Researcher: The target is the ribosomal silencing factor RsfS from Bacteria division WOR-3: MLDNNLVTNSEILAKKLAALIEEKKGGDVLVFDLRGLSPIADFFVIATALSDVHVKTIANHISERESPQHIEGLTAATWVLLDFIDVVVHIFSRDAREFYGLERLWGDAPRVEYG

The starting design is an antibody Fv: VH: EVQLVQSGAEVKKPGSSVKVSCKASGGTFRDSAISWVRQAPGQGLEWMGGIIIIFGVANYAQKFQGRVTITADESTSTAYMELSSLRSEDTAVYYCARMMYLTADIDSWGQGTLVTVSS VL: NFMLTQPHSVSESPGKTVTISCTRSSGSIGRKFVYWYQQRPGSAPTTVIYRDDKRPSGVPDRFSGSIDSSSNSASLTISGLKTEDEADYYCQSHGPFGIYLVFGGGTKLTVL

In silico complex, binder last:
């Protein structure tokens, strides 16, 4: 009973981060499982915010509860990356998310059910 | 505007290794991914692998897994590709290409580095 | 795992229109963006189309890209052919996760 019983700290963290984003009304939250597919990370968590202020609100809410190793993009806040080593969170304005076509780029990964 | 300048041509013996550099200027290196693409004489473009600078994580084409190592040095804005156990069929022009990490649109190519493997 | 297949060569006269196909072997062509590169002898490739149908600054509007879901292919169309268009053309798409690149085999365009 080891393969399913090895729910990793990264999967738990990814689900927690998705929930934290939803607590601050982040939209279109997706969790991609990259394990066995890419060495980049175990999971990506992707979300949409309504404004730069909303991006900052979500990012700060997360940072108060989980300590990222690195944050990029917080000043402009059109795309913020929070790096938790095994989990990477991307928070976008709506325009940035639509412009980059993220579902086309990353959509081959399995989606994680959470909640 | 990002410019990529690669190291000069090399002549190598079979069984040796080569390390090609790719120095970026202009733009932001940290938000880049750098791909390595080779082209044997008279042949098409062949992706070898790439590295996402901010994470320091490289991915490789299956054909090259175990023979290629891709690294980067943020302090010098330089990416490297090292190919080991060289064979004559590794004779090619080796290109680096820069893309924005998340979009993966190639927006700049290096000038190419000819590596000739001969006995 | 998929391949992008292009014709080995095409030729056409100055002033005419040529279309270069790029057919995806498995999975839908529309799931990932398609890119087109021009390469002249002795030079690095340059982008002529990105994200299916967009032109970088400086690329003439006689270059256009399109997607055909029914044939599972992308096309580069060059109208008003000029002798300077004589080059190799490569299509490219992404494998999983965007960092993995897949190139077509290339098409030599001859302008006679």
């Amino acid at each position: 009973m080891l393969d399913n019983n090895l729910v990793t700290n990264s999967e738990i963290l990814a689900k927690k981060l998705a929930a934290l984003i939803e607590e601050k009304k982040g939209g279109d939250v997706l969790v991609f499982d990259l394990r066995g597919l890419s060495p980049i990370a175990d999971f990506f968590v992707i979300a949409t915010a309504l404004s730069d202020v909303h991006v900052k609100t979500i990012a700060n809410h997360i940072s108060e509860r989980e300590s990222p190793q690195h944050i990029e993009g917080l000043t402009a806040a059109t795309w913020v990356l929070l790096d938790f080593i095994d989990v990477v969170v991307h928070i976008f304005s709506r325009d940035a998310r639509e412009f980059y076509g993220l579902e086309r780029l990353w959509g081959d990964a399995p989606r994680v059910e959470y909640g | 505007e990002v410019q990529l300048v690669q190291s000069g041509a090399e002549v190598k013996k079979p069984g040796s290794s080569v390390k090609v550099s790719c120095k970026a200027s202009g733009g932001t290196f940290r938000d880049s991914a750098i791909s390595w693409v080779r082209q044997a004489p008279g042949q098409g473009l062949e992706w070898m692998g790439g590295i996402i600078i901010i994470f320091g994580v490289a991915n490789y084409a299956q054909k090259f897994q175990g023979r290629v190592t891709i690294t980067a040095d943020e302090s010098t804005s330089t990416a490297y590709m090292e190919l080991s156990s060289l064979r004559s069929e590794d004779t090619a022009v080796y290109y680096c290409a820069r893309m924005m990490y998340l979009t993966a649109d190639i927006d700049s190519w290096g000038q190419g580095t000819l590596v000739t493997v001969s006995s | 795992n998929f391949m992008l297949t292009q014709p080995h060569s095409v030729s056409e006269s100055p002033g005419k229109t040529v279309t270069i196909s790029c057919t995806r072997s498995s999975g839908s062509i529309g799931r990932k963006f398609v890119y087109w590169y021009q390469q002249r002898p002795g030079s690095a490739p340059t982008t002529v189309i990105y994200r299916d149908d967009k032109r970088p600054s400086g690329v003439p509007d006689r270059f256009s890209g399109s997607i055909d879901s029914s044939s599972n292919s992308a096309s580069l169309t060059i109208s008003g052919l000029k002798t300077e268009d004589e080059a190799d053309y490569y299509c490219q798409s992404h494998g999983p996760f965007g960092i993995y690149l897949v190139f077509g085999g290339g098409t030599k365009l001859t302008v006679l």

How does it sit on the target?

Modeller: It has no reliable placement. The structures and binding effects here are all computed, not measured, and may be mistaken. I use HC and LC for the antibody's heavy and light chains, each numbered sequentially, and compare every round with the parent, the best design so far.

Researcher: I'm tempted to drop LC phenylalanine 97 to tryptophan from the panel. Would I miss a better binder?

Modeller: No, it's predicted to bind about the same, so the parent stays. The mutation enlarges an aromatic side chain in CDR-L3, but neither version settles into a clear pose.

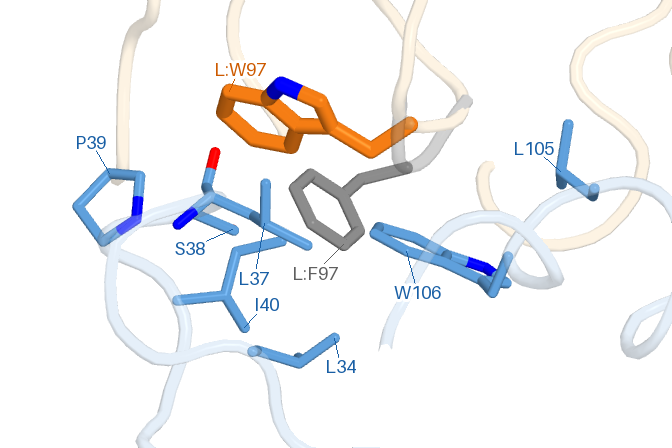
LC phenylalanine 97 to tryptophan, old side chain gray and new orange, with target residues including Leu37 and Trp106 in blue. Dashes in these pictures mark polar contacts in a single prediction; some don't hold up in repeat predictions, and the text doesn't count them.

Researcher: Is binding enhanced by HC tyrosine 101 to arginine?

Modeller: No, predicted binding is diminished. This CDR-H3 position trades an aromatic ring for a flexible, positively charged side chain. With both poses uncertain, no contacts explain the loss.

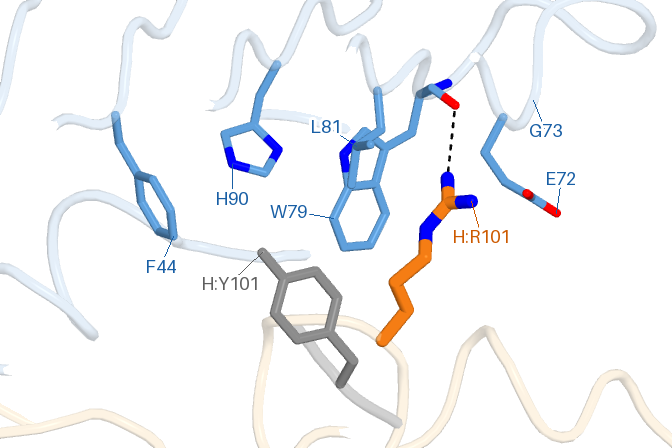
HC tyrosine 101 to arginine, with target Glu72, Trp79 and His90.

Researcher: Does HC tyrosine 101 to serine hurt binding?

Modeller: Yes, it's predicted to hurt, again without a dependable pose. Serine keeps a hydroxyl but loses the ring. Since arginine also falls short, I infer that the ring is useful, and HC Tyr101 stays.

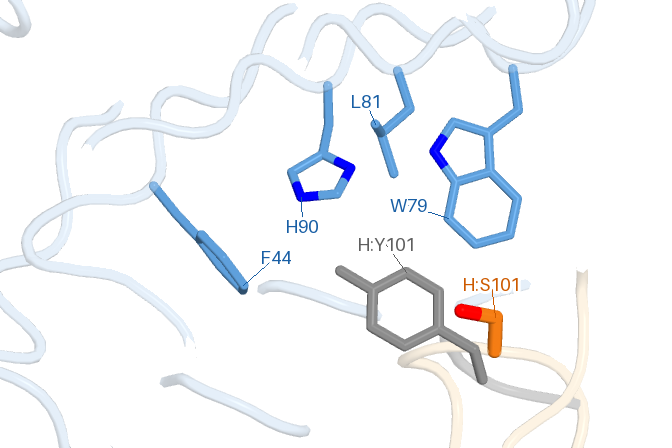
HC tyrosine 101 to serine, with target Phe44, Trp79 and His90.

Researcher: I only have budget for variants that improve binding. Does LC phenylalanine 97 to isoleucine qualify?

Modeller: It qualifies; predicted binding goes up, and this becomes the parent. The antibody now has a credible pose, with LC Ile97 resting against target Ser38 and Trp106. A smaller, branched hydrophobic side chain seems to fit here better than either aromatic.

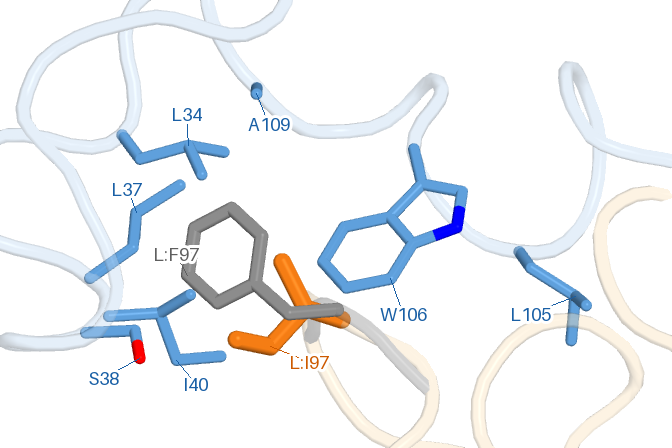
LC phenylalanine 97 to isoleucine, with target Leu37, Ser38 and Trp106.

Researcher: Would I miss anything by dropping the combination of HC threonine 103 to isoleucine and LC glycine 95 to valine?

Modeller: No, drop it; computed binding declines. In the parent, HC Thr103 in CDR-H3 lies against target Tyr100, while LC Gly95 in CDR-L3 grazes target Asp108. The variant's placement becomes uncertain. Both mutations add nonpolar bulk, and I can't separate their effects.

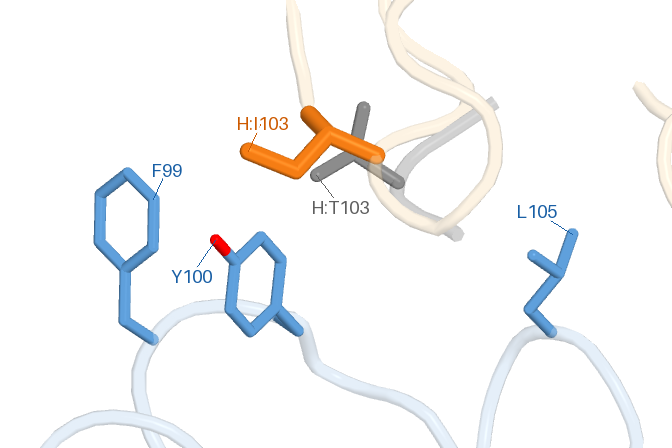
HC threonine 103 to isoleucine, with target Phe99, Tyr100 and Leu105.

Researcher: Is binding enhanced by HC methionine 99 to serine together with LC arginine 31 to asparagine?

Modeller: Yes, it's enhanced in the prediction, and both carry forward. Neither side chain at HC position 99, in CDR-H3, consistently touches the target. In CDR-L1, LC Arg31 forms a salt bridge with target Asp108 and a hydrogen bond to the target Gly107 backbone, whereas asparagine only brushes target Arg104 and Asp108. Those thinner contacts don't explain the gain, and neither mutation can take sole credit.

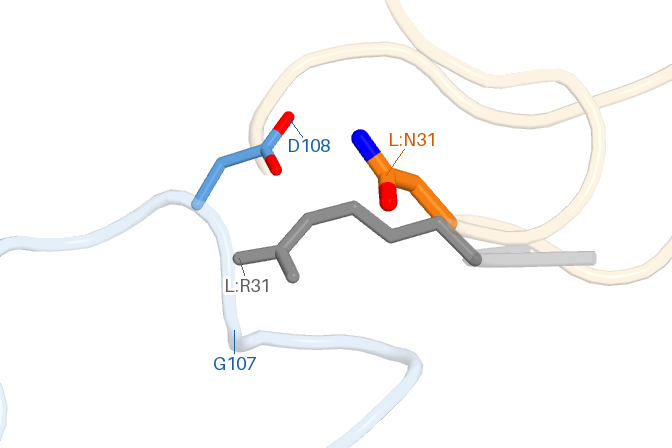
LC arginine 31 to asparagine, with target Gly107 and Asp108.

Researcher: Does LC lysine 32 to serine hurt?

Modeller: No, modelled binding is essentially unchanged, so the parent keeps lysine. That CDR-L1 lysine leans on target Asp108, forms a salt bridge with it and hydrogen-bonds to the target Leu105 backbone. Serine instead makes a backbone hydrogen bond to target Arg104.

Meanwhile, LC Asn31 and LC Pro96 close in on target Asp108, the asparagine adding a hydrogen bond. But HC Asn59 loses its hydrogen bond to target Ser38, and HC Tyr101 and HC Ala104 lose their packing against target Trp79 and Leu105, respectively. The gains and losses may cancel.

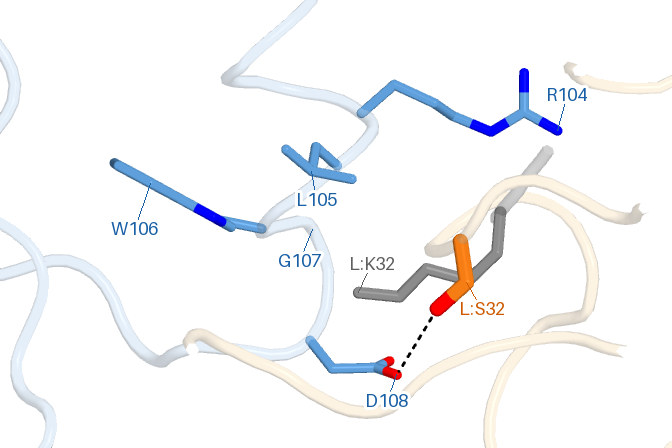
LC lysine 32 to serine, with target Arg104, Leu105 and Asp108.

Researcher: Does HC leucine 102 to histidine earn a place in my budget?

Modeller: It doesn't; predicted binding falls sharply. This CDR-H3 leucine nestles among target Trp79, Phe92, Tyr100 and Leu102, and with histidine no trustworthy pose remains. That largely aromatic, hydrophobic patch probably offers a polar ring too little in return for shedding its water.

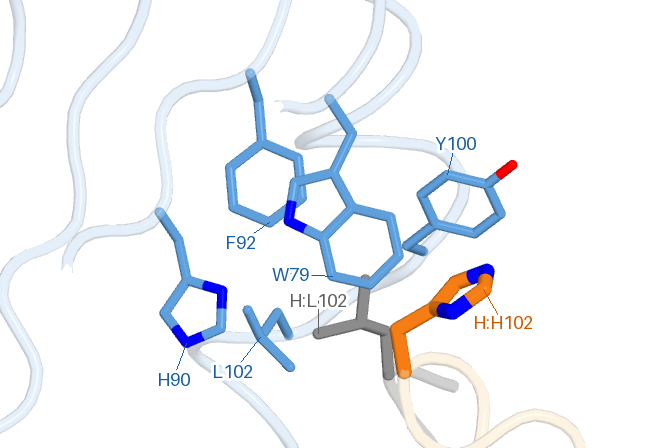
HC leucine 102 to histidine, with target Trp79, Phe92, Tyr100 and Leu102.

Researcher: If I drop LC glycine 95 to lysine, do I miss a better binder?

Modeller: No, drop it; expected binding declines steeply. Glycine only skims target Asp108, and although lysine could in principle pair with that acid, the pose becomes unreliable. The CDR-L3 loop may need glycine's small size or backbone freedom, which would also fit the earlier variant containing valine.

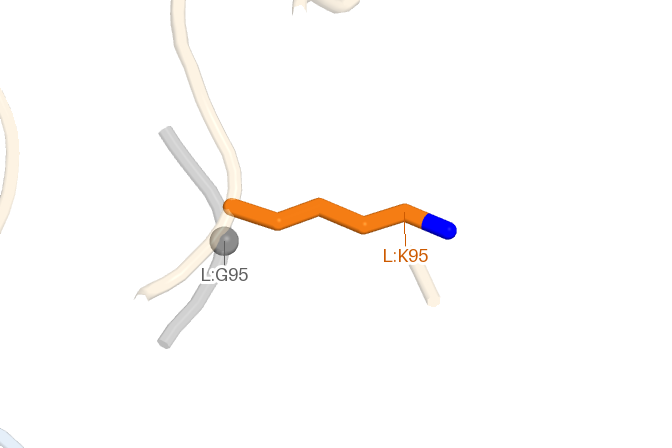
LC glycine 95 to lysine, with no target residue near enough to draw.

Researcher: Is binding enhanced by HC alanine 104 to valine plus LC tyrosine 100 to glycine?

Modeller: No, it's predicted to be greatly diminished. HC Ala104 in CDR-H3 sits against target Leu105, and LC Tyr100 in CDR-L3 hydrogen-bonds to the target Leu37 backbone. The variant has no clear placement. Valine might crowd its site, and glycine removes both ring and hydroxyl, so either or both could be responsible.

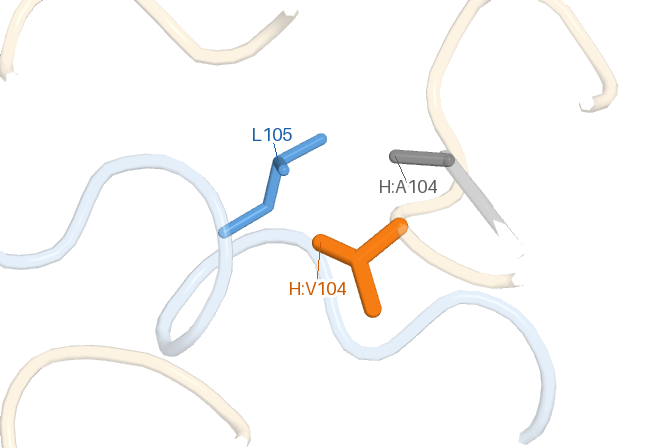
HC alanine 104 to valine, with target Leu105.

Researcher: Does reverting LC isoleucine 97 to phenylalanine hurt in this parent?

Modeller: Yes, it hurts predicted binding, so isoleucine stays. Isoleucine meets target Leu37, Ser38 and Trp106. Phenylalanine keeps the first but trades the others for target Asp108 and Ala109. The hydrogen bonds from HC Asn59 to target Ser38 and from LC Tyr100 to target Leu37 disappear, as does LC Lys32's packing against target Asp108. The ring appears to disturb the surrounding fit.

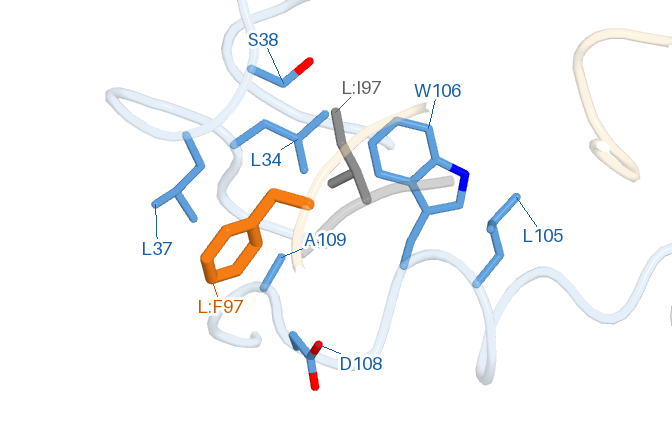
LC isoleucine 97 to phenylalanine, with target Leu37, Ser38, Trp106 and Asp108.

Researcher: On my improvements-only budget, does HC alanine 33 to isoleucine qualify?

Modeller: It qualifies; predicted binding rises substantially, making this the parent. Neither residue at this CDR-H1 position holds a lasting contact with the target, but nearby HC Arg30 gains packing against target Glu72. The larger side chain might brace the loop, though the contacts alone don't account for so large a gain.

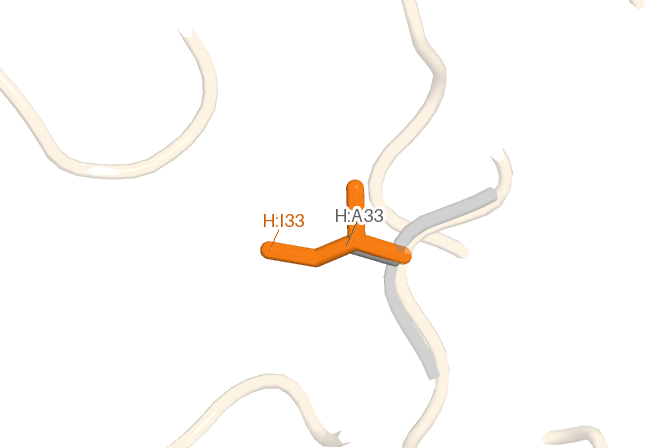
HC alanine 33 to isoleucine, with no target residue close enough to show.

Researcher: Can I drop HC methionine 100 to aspartate without missing a better binder?

Modeller: You can; computed binding declines. Neither side chain at this CDR-H3 position steadily engages the target, yet LC Arg51 loses its hydrogen bond to the target Tyr100 backbone. Replacing a nonpolar group with a negative charge may unsettle the neighboring loops.

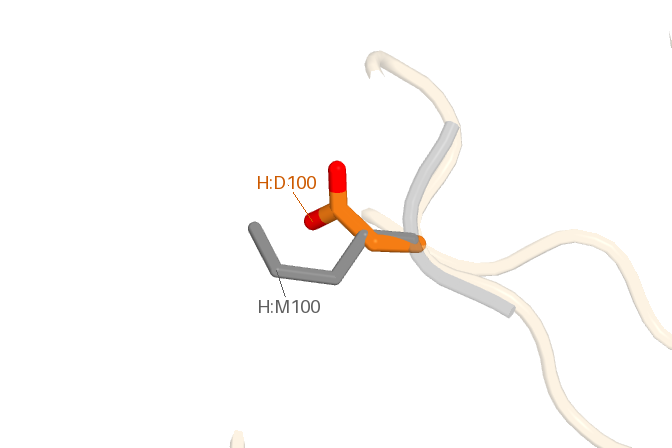
HC methionine 100 to aspartate, with no target residue within drawing range.

Researcher: Is binding enhanced by HC isoleucine 54 to tryptophan?

Modeller: No, modelled binding is diminished. This CDR-H2 isoleucine lightly touches target His70, Glu72 and Trp79. Tryptophan presses against target His70, Glu72 and Leu81, but HC Arg30 loses both its packing and its salt bridge with target Glu72. The bulky ring seems to displace a more valuable interaction.

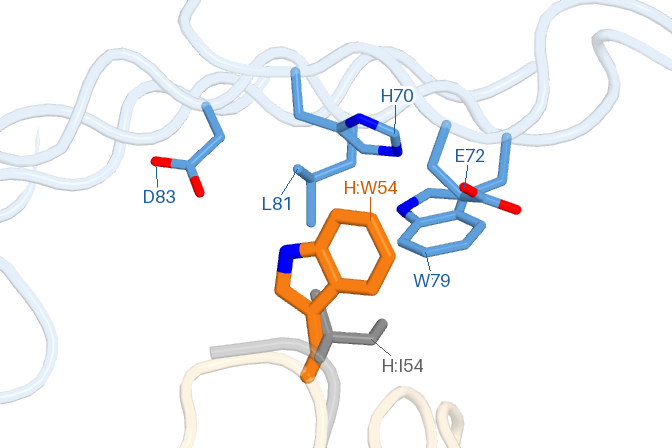
HC isoleucine 54 to tryptophan, with target His70, Glu72, Trp79 and Leu81.

Researcher: Which design comes out best overall?

Modeller: The one carrying HC alanine 33 to isoleucine, HC methionine 99 to serine, LC arginine 31 to asparagine and LC phenylalanine 97 to isoleucine. It's predicted to bind far better than the start, with moderate confidence in its interface.

Its sequence is: VH: EVQLVQSGAEVKKPGSSVKVSCKASGGTFRDSIISWVRQAPGQGLEWMGGIIIIFGVANYAQKFQGRVTITADESTSTAYMELSSLRSEDTAVYYCARSMYLTADIDSWGQGTLVTVSS VL: NFMLTQPHSVSESPGKTVTISCTRSSGSIGNKFVYWYQQRPGSAPTTVIYRDDKRPSGVPDRFSGSIDSSSNSASLTISGLKTEDEADYYCQSHGPIGIYLVFGGGTKLTVL

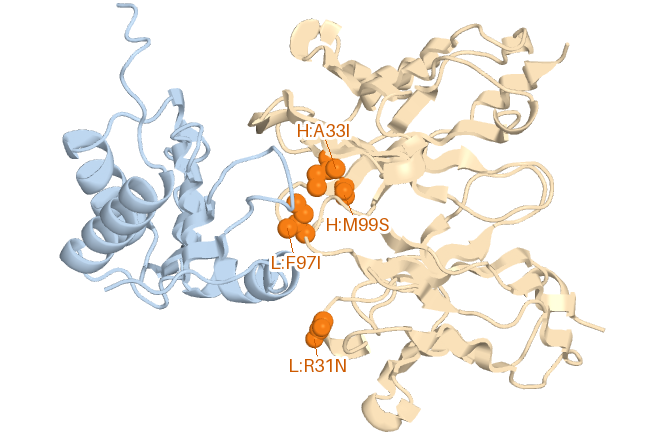
The whole final complex, target pale blue and antibody pale orange, with side chains that differ from the start as orange spheres.

Researcher: What does this target want from a binder?

Modeller: The predictions favor hydrophobic packing supported by polar contacts. Nonpolar HC Leu102 suits target Trp79, Phe92 and Tyr100, while aromatic HC Tyr101 lies against target Trp106 and hydrogen-bonds to target His90. Branched LC Ile97 also meets target Trp106. Hydrophobic HC Ile52, Phe55 and Val57 cover target Ile40, though no round tests them.

Among the polar contacts, HC Arg30 pairs with target Glu72, LC Asp52 with target Arg104, and LC Lys32 with target Asp108, although serine can replace that lysine. HC Asn59 hydrogen-bonds to target Ser38, and LC Arg51 and Tyr100 to the target backbone. Behind the interface, the predictions prefer isoleucine to alanine at HC position 33, and retain LC Gly95.

They disfavor histidine at HC position 102, losing the ring of HC Tyr101, aspartate at HC position 100, aromatics at LC position 97, and bulk at HC position 54 that costs the neighboring salt bridge.